Tuning a nanobody against 7,8-dihydroneopterin aldolase

A glutamate on a helix stands out at this site on 7,8-dihydroneopterin aldolase from Bacilli, ringed by tyrosines of the starting nanobody. The site also takes in leucines, an arginine on a strand and a loop rich in proline and histidine. All structures and outcomes here are predictions from a structural model, and none has been checked by experiment.

Target sequence: MDYIHLNDMEFYGYHGALPEENKLGQRFRLTVSLATDLADAGQTDDLSKTVNYAEVYEMCKRIVEGEAVRLIETVAETIAGTVMTDFAEKVIGVRVVLVKPDPPIHGHYASVAVEIKRGRFS

Starting nanobody: EVQLVESGGGVVQPGGSLRLSCAASGFTFSRQVMYWYRQAAGIERELIASIEGDGGAAYVDSVKGRFTISRDNSENTMYLQMNSLRAEDTGLYYCARYGPPPDNPGVLELYWGQGTLVTVSS

Computed backbone of the complex, before any changes:
């Protein structure tokens, strides 16, 4: 299984269950991994045979910087669903890791994250 | 026990500057998102700024560009530098953070101190 990784993209968004998160926002860190066959593109040096990861980046930016929701699970689900819909021709699976590096309430941990997988990922 | 003690308020003329301090104890300050609120007479407390454990800061529009929030994690102290003060900045200023109450650790409440008074008058 071949993958394209968009690692550690950083966006400023307003998602969260607390009013302060919705009003002032915070940084989010996003990794999206696309399960896709890279052999033909790599063997032919043909851009049309791979996923346009600039388009994936802009879609991620639009979602994370867009309308606020309460849960980062919801943001991750929206990203995964949009990937599986809009890039279905080449992408057969997606992994989304969405990190809230500075949650308003810290315990003895560095950050809070969700990880989801959709389609034929693994 | 959590304690937050604000200081540095006073009387200044319009256009003047003040620096507020918030001394914190009873929690892991360096990992905690901290907030400044203010309250004018007869109005509900208003969120004005936040600062993440690593120093990432955010502001409401009414103070952006004039106020700077900062922290010194080695001294467990947060600061608010207020410049270009206006009459509408007059009020009681509170530092705040989320935490569980002592008798119900399953919930989160916003805690703040006694406040420090800022009066901007000619």
């Amino acid at each position: 299984m071949d993958y394209i990784h968009l690692n550690d993209m950083e966006f400023y968004g307003y998602h969260g269950a607390l009013p302060e998160e919705n009003k002032l926002g915070q940084r989010f860190r996003l990794t999206v991994s696309l399960a896709t066959d890279l052999a033909d593109a790599g063997q032919t040096d043909d851009l049309s045979k791979t996923v346009n990861y600039a388009e994936v980046y802009e879609m991620c930016k639009r979602i994370v910087e867009g309308e606020a929701v309460r849960l980062i699970e919801t943001v991750a689900e929206t990203i995964a669903g949009t990937v599986m819909t809009d890039f279905a021709e080449k992408v057969i699976g997606v992994r989304v890791v969405l990190v809230k590096p500075d949650p308003p309430i810290h315990g003895h941990y560095a950050s809070v994250a969700v990880e989801i997988k959709r389609g034929r990922f693994s | 026990e959590v304690q937050l003690v604000e200081s540095g308020g006073g009387v200044v003329q319009p256009g003047g500057s003040l620096r507020l301090s918030c001394a914190a104890s009873g929690f892991t300050f360096s990992r905690q998102v901290m907030y400044w609120y203010r309250q004018a007479a007869g109005i509900e407390r208003e969120l004005i700024a936040s600062i993440e454990g690593d120093g990432g800061a955010a502001y409401v529009d009414s103070v952006k560009g004039r106020f700077t929030i900062s922290r010194d994690n080695s001294e467990n102290t947060m600061y608010l530098q207020m410049n270009s003060l206006r009459a509408e900045d007059t009020g009681l200023y509170y530092c705040a953070r989320y935490g569980p109450p002592p008798d119900n650790p399953g919930v989160l409440e916003l805690y703040w101190g006694q406040g420090t008074l800022v009066t901007v008058s000619s």

Numbering runs sequentially along each chain, without an antibody scheme. Mutations are always in the nanobody, and the partners its residues touch are the target's.

Variant 1 carries Gln32Tyr in CDR1 and Asn104Ser in CDR3. Gln32 hydrogen-bonds to the backbone of target Pro104, while Asn104 has no lasting contact. The variant ranks lower than the start. No reliable binding mode emerges, perhaps because tyrosine fits poorly against that backbone.

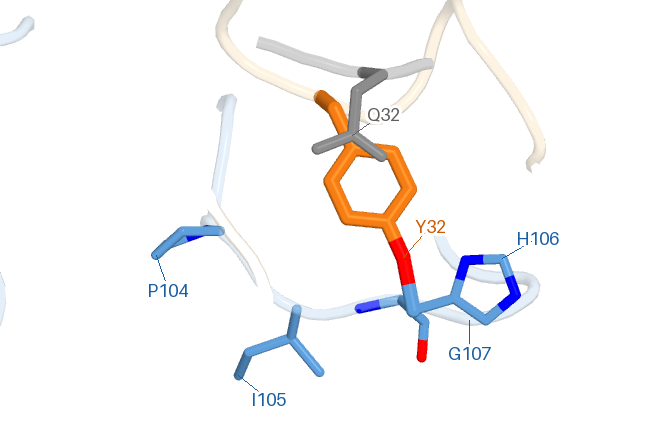
Gln32Tyr beside target Pro104 to Gly107, with the old side chain gray, the new one orange and target residues blue. Dashes in these pictures mark polar contacts in a single prediction; the text counts only contacts that most of the models share.

Variant 2 combines Glu52Asp in CDR2 with Tyr98Asp in CDR3. Glu52 forms a salt bridge with target Arg27 and lies against the like-charged Asp102. Tyr98 rests on Leu18, Glu20 and Ile105 and hydrogen-bonds to Glu20, the helix glutamate. Predicted affinity falls, and the model cannot place the nanobody with confidence. Losing the ring and putting an acid beside Glu20 is a plausible cause.

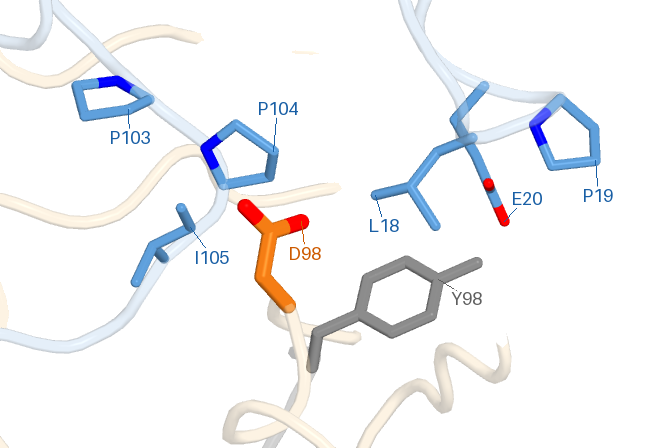
Tyr98Asp near target Leu18, Glu20 and Ile105.

In variant 3, Tyr35Leu and Tyr98Leu replace CDR1 and CDR3 rings that both touch target Glu20. This ranks lower than the start, with no dependable pose. Leucine stays hydrophobic, but probably cannot stand in for a flat ring with a hydroxyl.

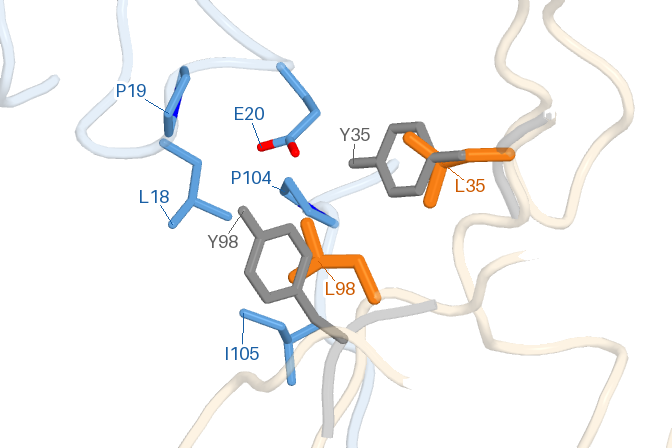
Tyr98Leu and Tyr35Leu laid onto the earlier pose, near target Leu18, Glu20 and Pro104.

Variant 4 pairs Ser30Asn, at a CDR1 position without a steady partner, with Glu52Asp, beside target Arg27 and Asp102. Predicted affinity rises, making this the running best. Asp52 keeps the salt bridge and remains near Asp102, Asn30 finds no steady partner, and nanobody Val60 now touches Lys23. These contacts do not clearly explain the gain, though it suggests Tyr98Asp was the trouble in variant 2.

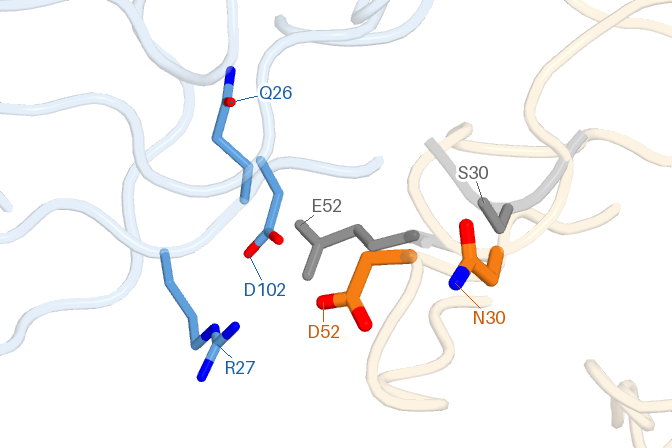
Glu52Asp and Ser30Asn, with target Gln26, Arg27 and Asp102.

Variant 5 adds Tyr35Lys and Ser50Phe. Tyr35 leans on target Glu20, and Ser50 in CDR2 only grazes Leu24. It ranks far lower than the running best, and its placement is uncertain. Lysine could in principle pair with Glu20, but losing the ring or crowding Leu24 with phenylalanine may outweigh that.

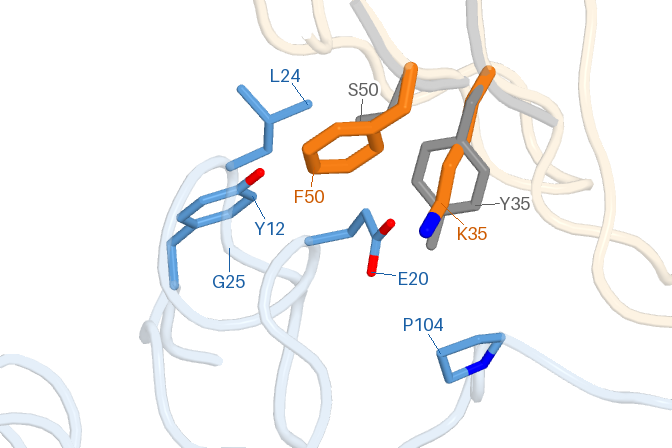
Tyr35Lys and Ser50Phe laid onto the earlier pose, near target Glu20 and Leu24.

Variant 6 brings Ala57Thr, Ala58Gly and Tyr98Phe. In CDR2, Ala57 has no stable contact and Ala58 touches target Leu24, while Tyr98 meets Leu18 and Glu20. Predicted affinity falls steeply, leaving no trustworthy pose. Phenylalanine lacks the hydroxyl that bonds to Glu20, and glycine removes the methyl against Leu24, so either loss could matter.

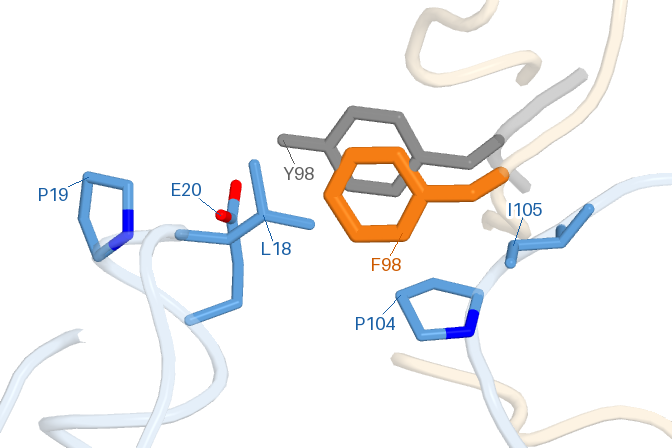
Tyr98Phe near target Leu18, Pro19 and Glu20.

Variant 7 alters CDR3 with Tyr98Met and Leu108Tyr. Tyr98 bonds to target Glu20, and Leu108 sits against Ile105. The result ranks far lower, without a settled binding mode. Methionine cannot replace the hydroxyl's bond, and tyrosine may fit poorly at position 108.

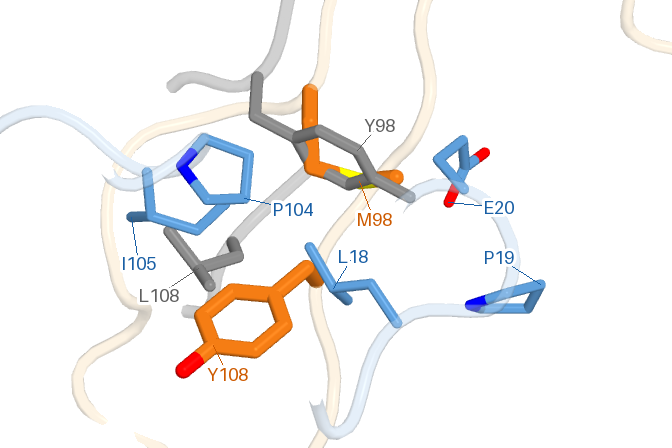
Tyr98Met and Leu108Tyr near target Leu18, Glu20 and Ile105.

Variant 8 makes Gly53Ser and Tyr59Phe in CDR2. Gly53 has no regular partner, and Tyr59 just brushes target Leu24. It ranks higher, and both mutations are carried forward. Ser53 hydrogen-bonds to Asp102 through both backbone and side chain, while Phe59 still only brushes Leu24, so the serine is the likelier contributor. CDR1 also rearranges: Thr28 meets His108, Arg31 leaves His106 and bonds to the backbones of Pro101 and Tyr109, and Gln32 gives up its bond to Pro104.

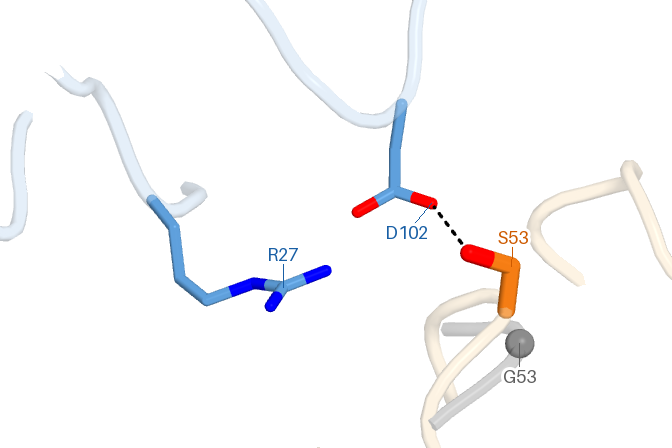
Gly53Ser beside target Arg27 and Asp102.

Variant 9 tries Gln32Tyr with Asp52Ala. Gln32 now bonds to the backbone of target Ile105, and Asp52 pairs with Arg27. Predicted affinity falls. The nanobody shifts, with Tyr32 skimming His106, Ala52 resting on Asp102 and Arg31 trading its bonds to Pro101 and Tyr109 for His108. The lost polar contacts probably cost more than is gained by removing an acid near Asp102.

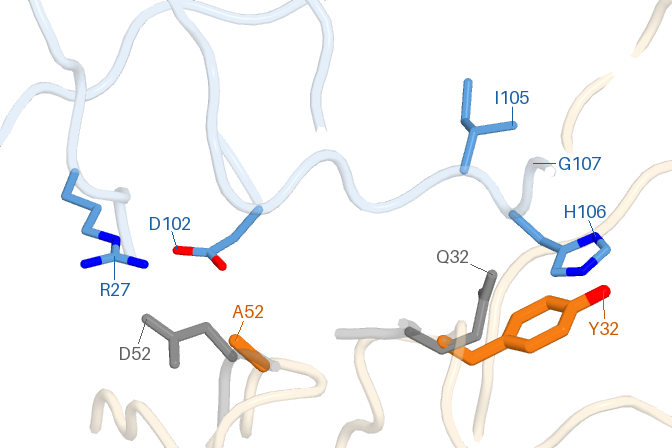
Asp52Ala and Gln32Tyr, with target Arg27, Asp102, Ile105 and His106.

Variant 10 carries Thr28His and Tyr98Leu. Thr28 touches and hydrogen-bonds to target His108, and Tyr98 does the same with Glu20. It ranks far lower and cannot be placed reliably. The missing tyrosine is again a suspect, although histidine may contribute.

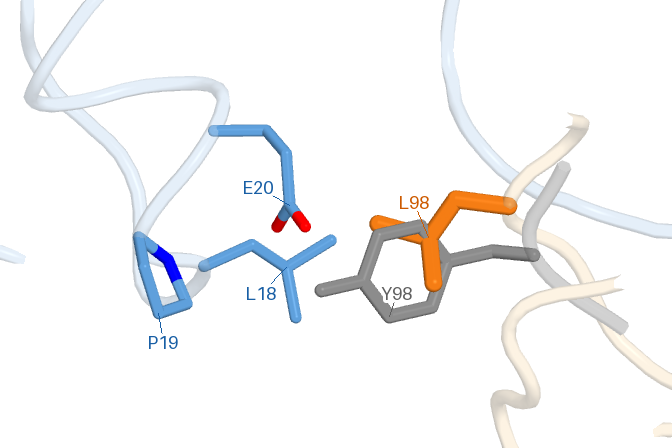
Tyr98Leu beside target Leu18, Pro19 and Glu20.

Variant 11 uses Thr28Gln and Tyr35Asn, whose original residues contact target His108 and Glu20 respectively. Predicted affinity falls sharply, and no convincing pose appears. Asparagine may be too small to cover Glu20, or glutamine too long to keep threonine's bond.

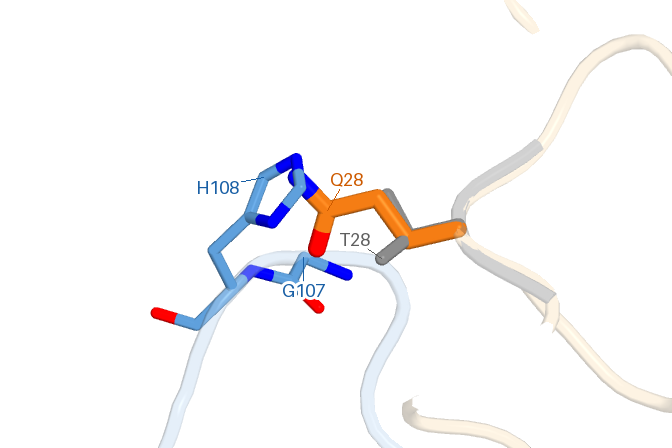
Thr28Gln laid onto the earlier pose, beside target Gly107 and His108.

Variant 12 combines Arg31Ala and Asp52Ser. Arg31 bonds to the backbones of target Pro101, Tyr109 and Ala110, and Asp52 pairs with Arg27. This one ranks lower. Ala31 scarcely reaches Ile105 and Gly107, Ser52 touches Asp102 with no salt bridge to Arg27, and nanobody Gln32 and Ser53 each lose a hydrogen bond. The thinner polar network likely explains the drop.

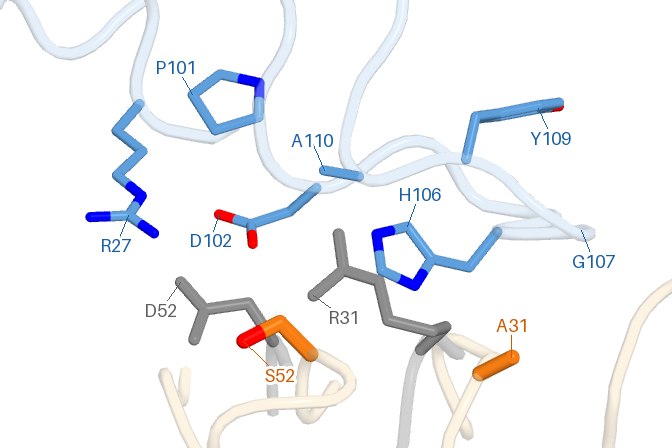
Arg31Ala and Asp52Ser, with target Arg27, Pro101, Asp102, Tyr109 and Ala110.

Variant 13 brings Phe29Ser and Val33Phe in CDR1 and Gly56Phe in CDR2. Val33 touches target Asp102, while the other two have no persistent contact. Predicted affinity rises greatly, and this becomes the running best. Ser29 nestles against His106 and Gly107 and bonds to the backbones of Ile105 and Gly107. Phe33 spans Gln26 and Asp102, and Phe56 lies against Arg27. Nanobody Thr28 and Asn30 gain hydrogen bonds to the loop, although Thr28 loses its packing against His108 and Arg31 its bond to Tyr109. The small serine may let CDR1 settle along the loop while the rings add contact area, but their shares cannot be separated.

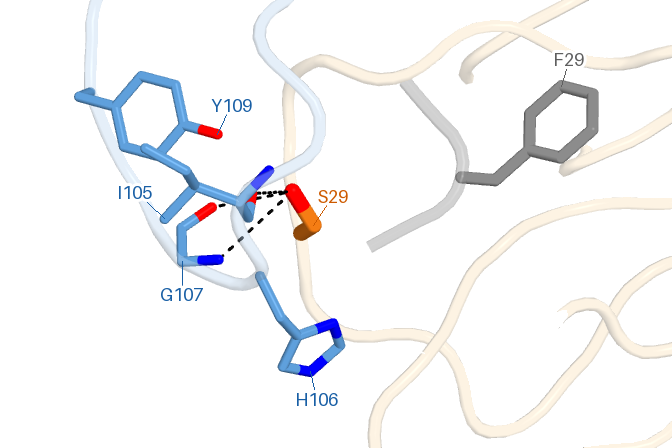
Phe29Ser, with the old nanobody laid onto the new pose, near target Ile105, His106 and Gly107.

Variant 14 tries Thr28Ser and Leu108Phe. Thr28 bonds to target His106 and His108, and Leu108 now rests on Pro104. Predicted affinity is about unchanged, so the running best stays. Ser28 bonds to His106 through its backbone, and Phe108 reaches Leu18 as well as Pro104. That added packing may be offset by the loss of Ser29's hydrogen bonds and of Ala58's contact with Leu24.

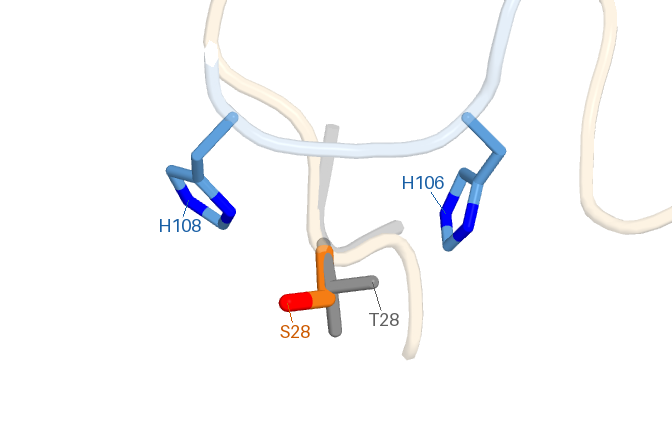
Thr28Ser beside target His106 and His108.

Variant 15 makes Phe33Leu, Phe56Tyr and Ala58Met. Phe33 covers target Gln26 and Asp102, Phe56 meets Arg27, and Ala58 touches Leu24. It ranks lower than the running best. Leu33 keeps only Gln26, Tyr56 adds Tyr12 to its Arg27 contact, and Met58 touches Tyr12 in place of Leu24. The new contacts apparently do not repay the lost ones.

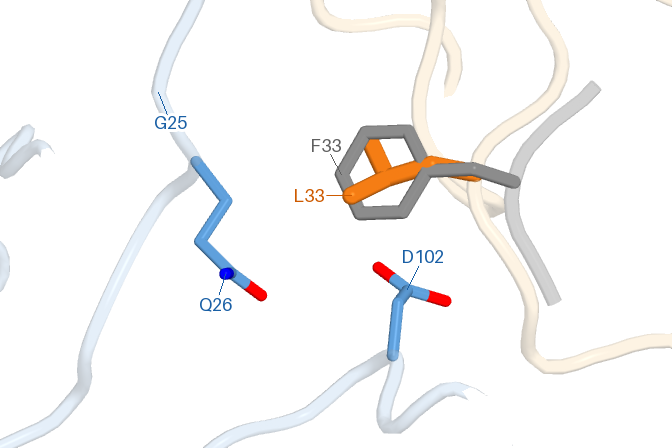
Phe33Leu near target Gly25, Gln26 and Asp102.

The best design overall is variant 13, which carries Phe29Ser, Ser30Asn, Val33Phe, Glu52Asp, Gly53Ser, Gly56Phe and Tyr59Phe. It ranks far higher than the start, and its interface is predicted with moderate confidence.

Final nanobody: EVQLVESGGGVVQPGGSLRLSCAASGFTSNRQFMYWYRQAAGIERELIASIDSDGFAAFVDSVKGRFTISRDNSENTMYLQMNSLRAEDTGLYYCARYGPPPDNPGVLELYWGQGTLVTVSS

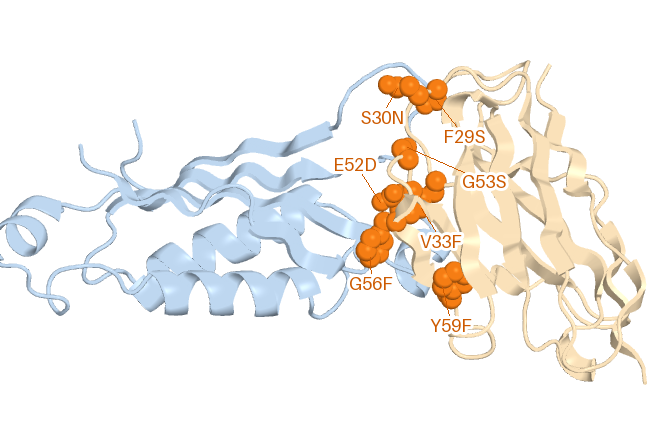
The whole final complex, with the target pale blue, the nanobody pale orange and side chains that differ from the start as orange spheres.

Against this target, the predictions favor tyrosines around Glu20: nanobody Tyr35 for packing, and Tyr98 and the untested framework Tyr37 for hydrogen bonds. Every variant replacing Tyr35 or Tyr98 ranks lower, though each carries another mutation too. Nearby, nanobody Leu47 and the small Ser50 and Ala58 cover target Leu24.

Around target Arg27 and Asp102, the favored design offers aspartates at 52 and 54, a hydrogen-bonding serine at 53 and aromatic rings at 33 and 56. Along the target loop from Pro101 to Ala110, it presents a polar CDR1 that bonds largely to backbone, with Thr28, a small Ser29, Asn30, a long Arg31 and Gln32. Allowing for mutations having been tested in groups, the predictions argue against removing the acid at 52, truncating Arg31, placing tyrosine at 32 or adding bulk beside target Leu24.